Target, the metanogen output domain-containing protein from Bacteria: MSSEKYPASSNEEVMGSLARALHEKGGDEVIPFIASLYGKLGKTAGAKLKRKMGQGDFKSAVATFFSSALNAQPPRAEFLELTDEKLVIKAFTCRLGLFGAGRKLCEAIMELDREMISQIAGEKIDMHIEKSLAAGDDCCLIKFQLQPEEDK

Starting minibinder: RDLLRRVFREYLERFLQALDDLEGDSPEQRRYYRELIEEAFEEVLEYFEERYADIDDEELEEFFALFA

Folding the sequences together gives this model.
Amino acid sequence: MSSEKYPASSNEEVMGSLARALHEKGGDEVIPFIASLYGKLGKTAGAKLKRKMGQGDFKSAVATFFSSALNAQPPRAEFLELTDEKLVIKAFTCRLGLFGAGRKLCEAIMELDREMISQIAGEKIDMHIEKSLAAGDDCCLIKFQLQPEEDK
Amino acid sequence: RDLLRRVFREYLERFLQALDDLEGDSPEQRRYYRELIEEAFEEVLEYFEERYADIDDEELEEFFALFA
Repeated sequence: MSSEKYPASSNEEVMGSLARALHEKGGDEVIPFIASLYGKLGKTAGAKLKRKMGQGDFKSAVATFFSSALNAQPPRAEFLELTDEKLVIKAFTCRLGLFGAGRKLCEAIMELDREMISQIAGEKIDMHIEKSLAAGDDCCLIKFQLQPEEDK
Repeated sequence: RDLLRRVFREYLERFLQALDDLEGDSPEQRRYYRELIEEAFEEVLEYFEERYADIDDEELEEFFALFA
């Protein structure tokens, strides 16, 4: 049984722990607020990271964003598909420390990731969470897709 | 510890700035969200202060640098 109410082994887990605390205090009614808040935080953090990188295509954005998980020993994630417009990623640990936190909270917090990647790539990104460790699945399985320009 | 509290204050300011940048909320709703954010930060900070009481400043700065 997990013993950590607020895991903090990484900045990502700190962000997840803050969202868990928001959810506990505000209930399910604040989940849309959490999504909007974390999306805004992701937009700001992504813009900073883009300025440091000097490049902003989709492949470089996701490779940088997930490099720590891919290069871990053992790897915490793997790319199942990567094209100029799409990433399918399988993660074996929850980067945000949200085991058992529920699917809706996981989806809300992941607006942080979606917006960070979007800022680095310079394009709008769609995200679909097919499986989630936070929801009790055996892995996270997430698709990031560049949004076609006409759908902007 | 002073460094931990300073880092949390910086993140709190970022959360509160993000709240101010959101549109469509009444002043009453914004006050509720502000209070919610401040309460969440205090709870998590208290938890971390108990866990990281002996961590040195260099380790703590590295720990939070990824979000800078």

The site comprised a largely hydrophobic helical surface (target M15, L18, L22, F33, L37 and L41), lysines along its rim, and the target's N-terminal loop. The binder's first helix lay near target L37 and L41, its second ran from target F33 to the loop, and its tail sat near target N11. All structures and outcomes were computed, not measured by experiment. Each mutant was built on the incumbent, the best design up to that point, and mutations always refer to the binder.

R14Q+R51Q replaced one arginine close to the like charge of target K48 and another salt-bridged to target E4. Predicted affinity stayed about the same, and the starting design remained the incumbent. Q14 only grazed target L41, while Q51 and binder Y47 lost their bonds to target E4. Relieved repulsion may have offset lost attraction, or neither mattered much.

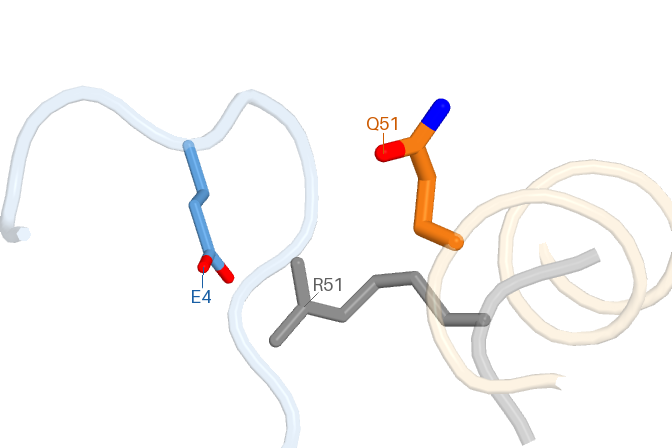
R51Q near target E4, with the old side chain in gray, the new one in orange and target residues in blue. Here and below, any dashes link polar atoms that lie close in one sampled model; the discussion ignores those that don't recur across predictions.

A40Y+R51Y+F63G changed an alanine against target A21 and L22, the arginine paired with target E4, and a phenylalanine on target S9 and V14. Per the model, recognition was probably severely impaired. No reliable pose emerged. Tyrosine may not have fitted the alanine's space, though the mutations were not separated.

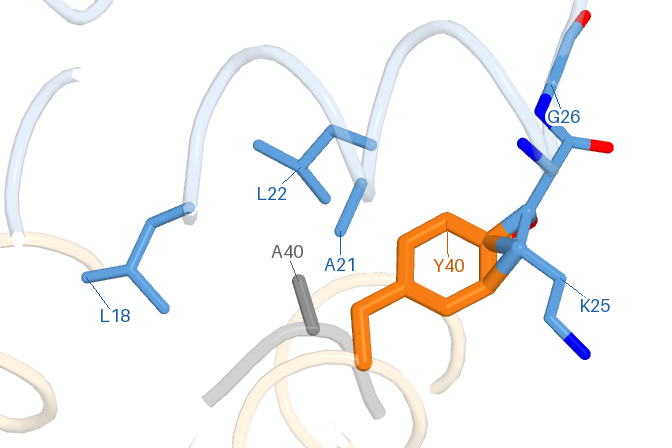
A40Y with target L18, A21, L22, K25 and G26.

F67I altered a tail residue resting on target N11 and M15. Engineered into the incumbent, it preserved predicted binding and was not adopted. Isoleucine kept only the N11 contact, suggesting that the ring's reach to M15 was dispensable.

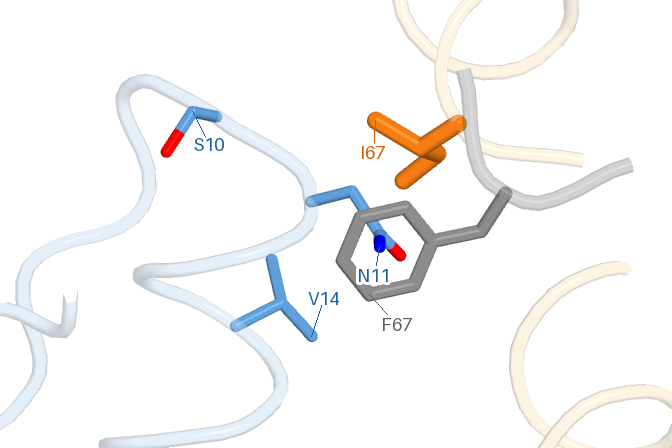
F67I with target S10, N11 and V14, the old binder overlaid on the new pose.

E39W replaced a glutamate lying against target K25. The mutant was predicted to bind about as tightly as the incumbent, which stayed. Tryptophan added target A21, but binder E43 lost its bonds to target K5 and Y6, perhaps cancelling any benefit.

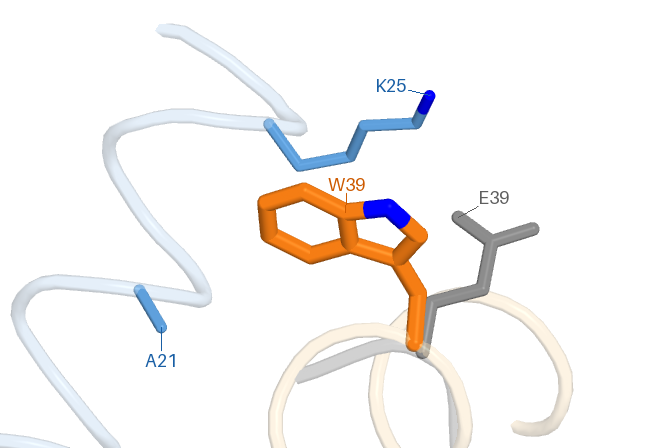
E39W with target A21 and K25.

L36Y+F64Y+F67N changed a leucine among target L22, K25, G26 and V30, and two phenylalanines covering target N11, V14 and M15. Predicted affinity went down. Y36 hydrogen-bonded to the backbone of target L22 and G26, but Y64 and N67 reached only target N11. Losing the tail's hydrophobic packing plausibly outweighed the new bonds.

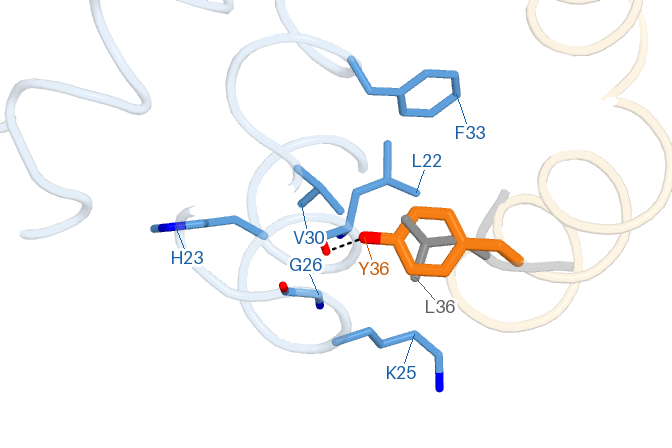
L36Y with target L22, K25, G26, V30 and F33.

A18F enlarged an alanine facing target L41. According to the model, it probably impaired recognition. The ring reached target L37, K40 and L41, but binder D21 lost target K40 and binder L22 lost target S36. The bulk seemed to displace its neighbours.

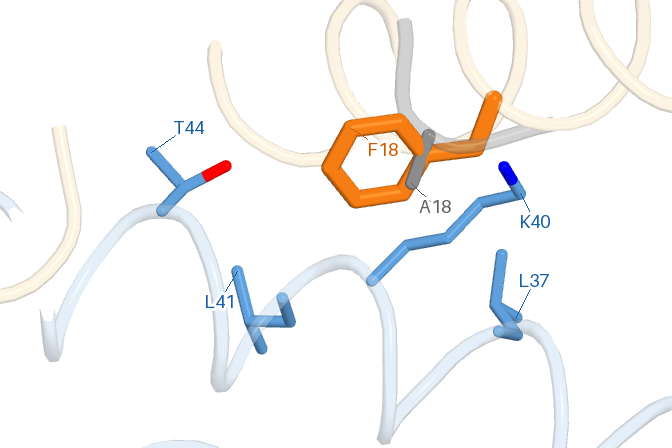
A18F with target L37, K40, L41 and T44.

F63R replaced the phenylalanine that lay on target S9 and V14 and hydrogen-bonded through its backbone to target N11. The mutation tightened predicted binding, and this mutant became the incumbent. Arginine kept S9 and bonded backbone to backbone with N11, while binder F48 gained target Y6. A flexible, polar side chain may have suited this serine-rich loop better.

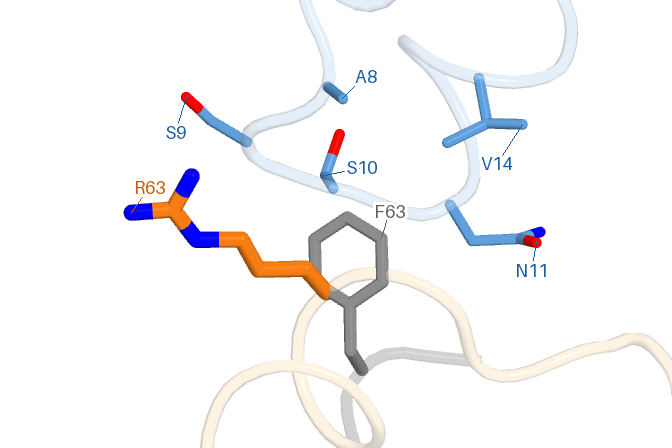
F63R with target A8, S9, S10, N11 and V14.

Y33T+Y47K+A65S changed a tyrosine on target F33, another that packed and hydrogen-bonded along target E4 to Y6, and an alanine grazing target N11. The result was a far looser predicted binder, with no dependable pose. Removing aromatic anchors from both ends of the second helix was the likeliest cause.

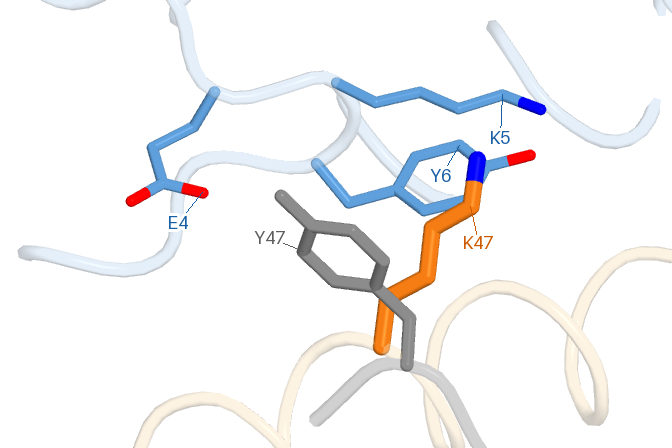
Y47K with target E4, K5 and Y6, the mutant overlaid on the earlier pose.

F15S+F67N replaced a ring nestled among target M15, L18, L37, Y38 and L41, and another then on target M15 and A45. Predicted affinity fell. S15 scarcely reached target L37 and L41, and N67 had no lasting contact. Vacating the central hydrophobic pocket probably hurt, although F67N could have contributed.

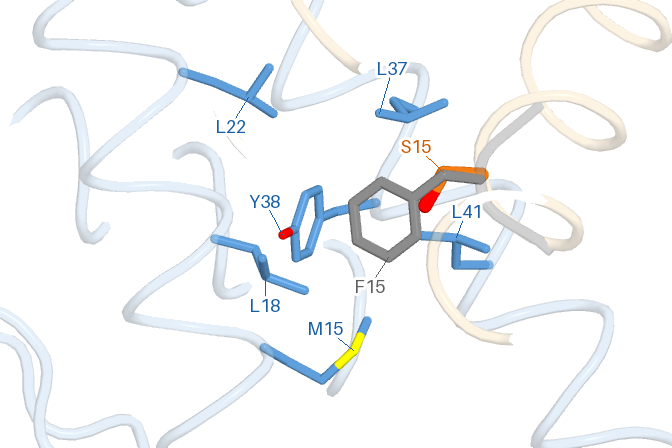
F15S with target M15, L18, L22, L37, Y38 and L41.

L36F+V44I+A65R enlarged the leucine beside target L22 and V30, a valine on target Y6 and L18, and the alanine near target N11. The model indicated severely impaired recognition. The binder took a different pose, with F36 on target M15, L37 and L41, I44 on target L22, F33 and L37, and R65 free. Added bulk may have spoiled the second helix's original fit.

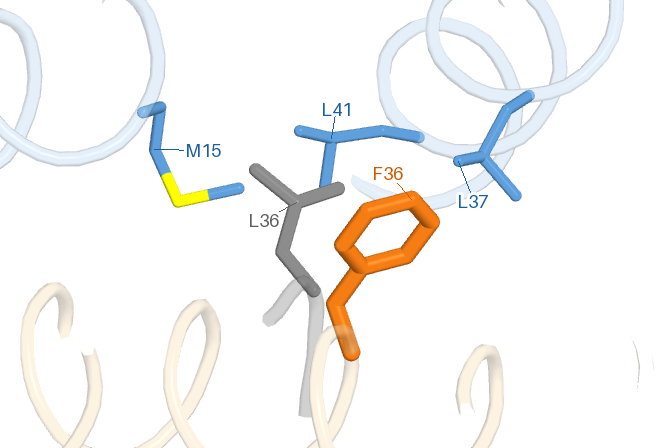
L36F with target M15, L37 and L41, the old binder overlaid on the new pose.

L22I reshaped a loop residue touching target F33, S36 and K40. It preserved predicted binding, leaving the incumbent in place. Isoleucine added target L37 while binder A18 lost target K40, an apparently even trade.

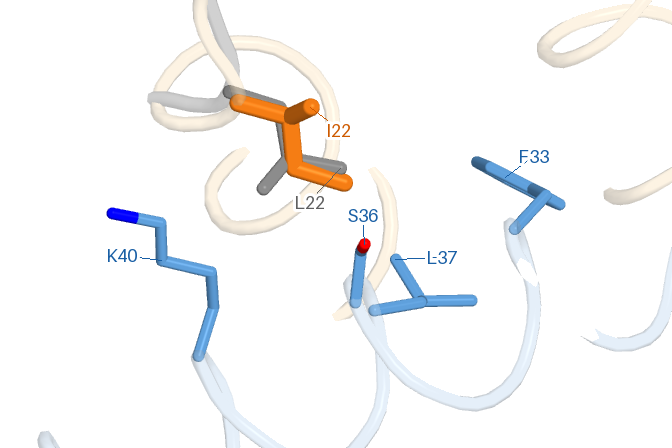
L22I with target F33, S36, L37 and K40.

A18W+L22W+E39D changed the alanine against target K40 and L41, that same loop leucine, and the glutamate on target K25. This mutant was expected to bind far more loosely than the incumbent. W18 touched target L37 and K40, W22 kept only target F33, and D39 stayed on K25. As with A18F, binder D21 lost target K40, again suggesting crowding.

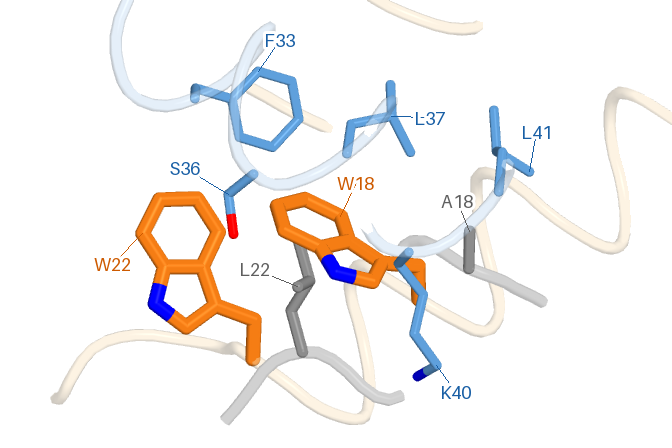
A18W and L22W with target F33, S36, L37, K40 and L41.

L22I+Y32R+L66F combined the isoleucine swap with changes to a tyrosine on target V30 and a leucine grazing target N11. Predicted affinity rose, and all three were carried forward. I22 again added target L37, R32 made no stable contact, and F66 settled on target M15. Since L22I alone had been neutral, the new tail packing was a plausible but unproven source of the gain.

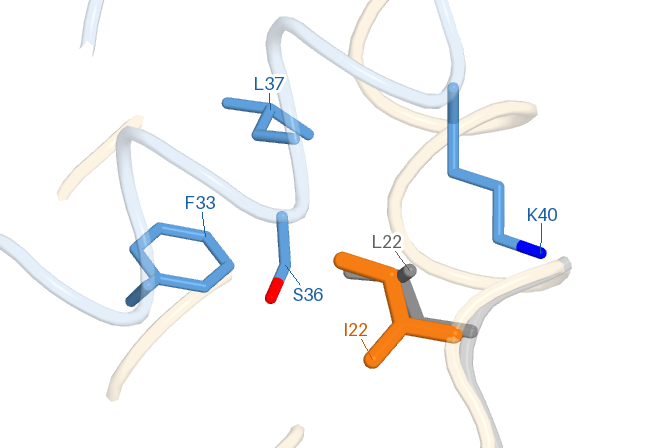
L22I with target F33, S36, L37 and K40.

D21E+E43D+E62R changed an aspartate against target K40, a glutamate bonded to target K5, Y6 and K25 but close to target E24, and a glutamate with no regular partner. Per the model, recognition probably improved, making this the incumbent. E21 stayed on K40, D43 kept only the K25 salt bridge, and R62 hydrogen-bonded to the backbone of target S9. That bond, or less repulsion from E24, may have explained the gain.

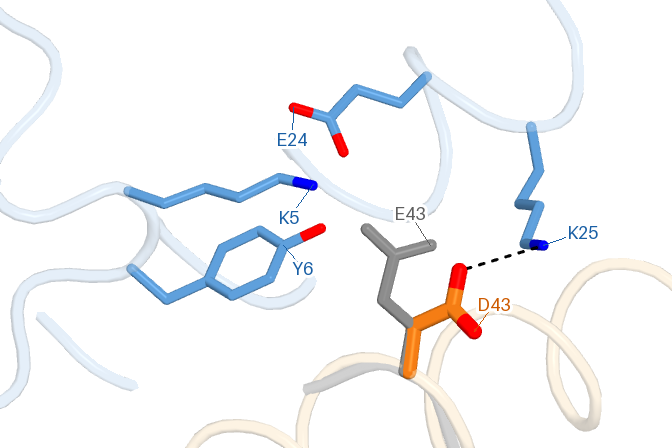
E43D with target K5, Y6, E24 and K25.

D2P+Q17A altered two first-helix residues without persistent target contacts. Together they tightened predicted binding, and both were kept. Neither new residue engaged the target, so contacts did not explain the result. Proline near a helix's start and alanine within it may have stabilized the fold.

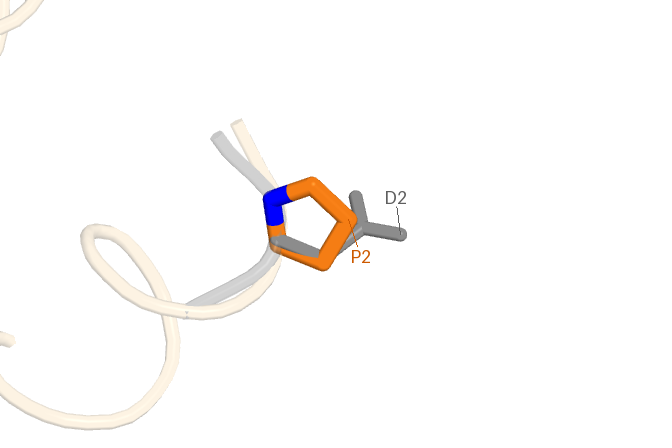
D2P, with no target residue close enough to be drawn.

F48M+A65G replaced a ring on target Y6, A8 and V14 and the alanine near target N11. The mutant was a looser predicted binder than the incumbent. Methionine lost Y6, glycine made no contact, and binder Y47 lost its hydrogen bond to target E4. A weaker hold on the target's loop, or a floppier tail, could have been responsible.

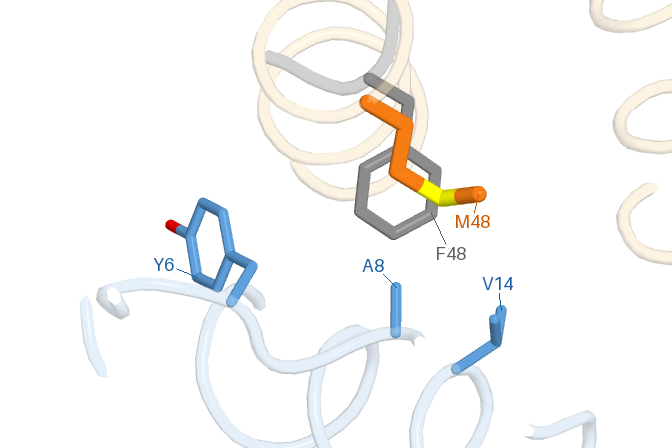
F48M with target Y6, A8 and V14.

E58A removed a third-helix charge that had no steady target partner. Predicted affinity was essentially unchanged, and the incumbent stayed. Alanine made no contact either, consistent with a position outside the interface.

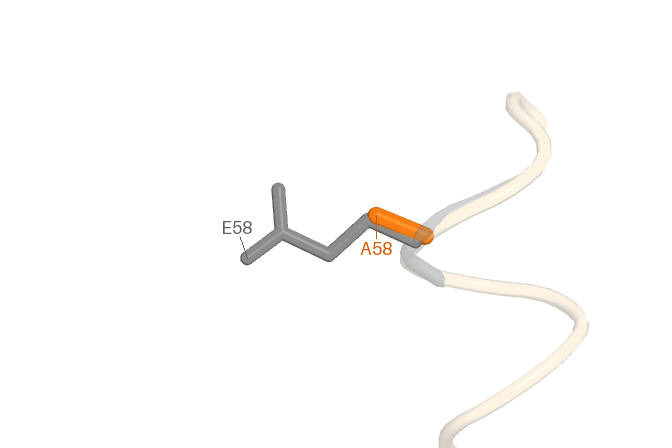
E58A, with no target residue close enough to be drawn.

Y11L+A68D changed a tyrosine on target M15 and L18 and the terminal alanine, whose backbone bonded to target K48. The model suggested impaired recognition. L11 kept only L18, and the backbone of D68 bonded to target K52 instead. Reduced cover over M15 was a possible cause, though neither mutation was tested alone.

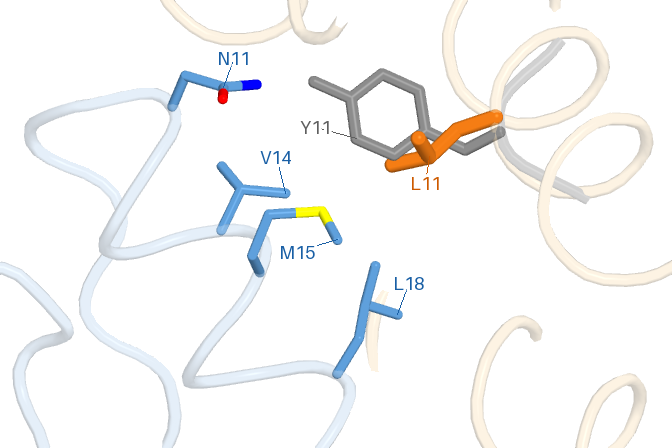
Y11L with target N11, V14, M15 and L18.

The best design carried D2P+Q17A+D21E+L22I+Y32R+E43D+E62R+F63R+L66F. Its interface was confidently modelled, and it was predicted to bind far better than the start: RPLLRRVFREYLERFLAALDEIEGDSPEQRRRYRELIEEAFEDVLEYFEERYADIDDEELERRFAFFA

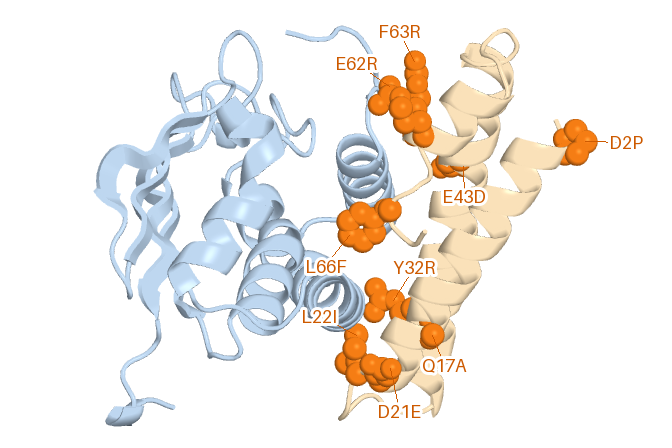
The final complex, with the target in pale blue, the binder in pale orange and side chains differing from the start as orange spheres.

Overall, the predictions favored a hydrophobic center with polar edges, although most evidence came from combined mutations. Binder F15 and Y11 covered the patch around target M15 and L18, Y33 and leucine or isoleucine at 22 met target F33, and Y47 and F48 held the N-terminal loop. In the final model, binder F66 spanned target M15, A45, L112 and M116. At the edges, the preferred design had arginines at 62 and 63 bonding to the loop's backbone, D43 paired with target K25, and R32 with target E29.

The predictions favored keeping binder positions 18 and 40 small, with compact aliphatic residues at 36 and 44, and tolerated the changes tried singly at 39, 58 and 67. They argued against large rings at 18, 22, 36 or 40, shrinking the aromatic anchors, and asparagine at 67. Extra contacts from a bulkier side chain did not by themselves improve predicted binding.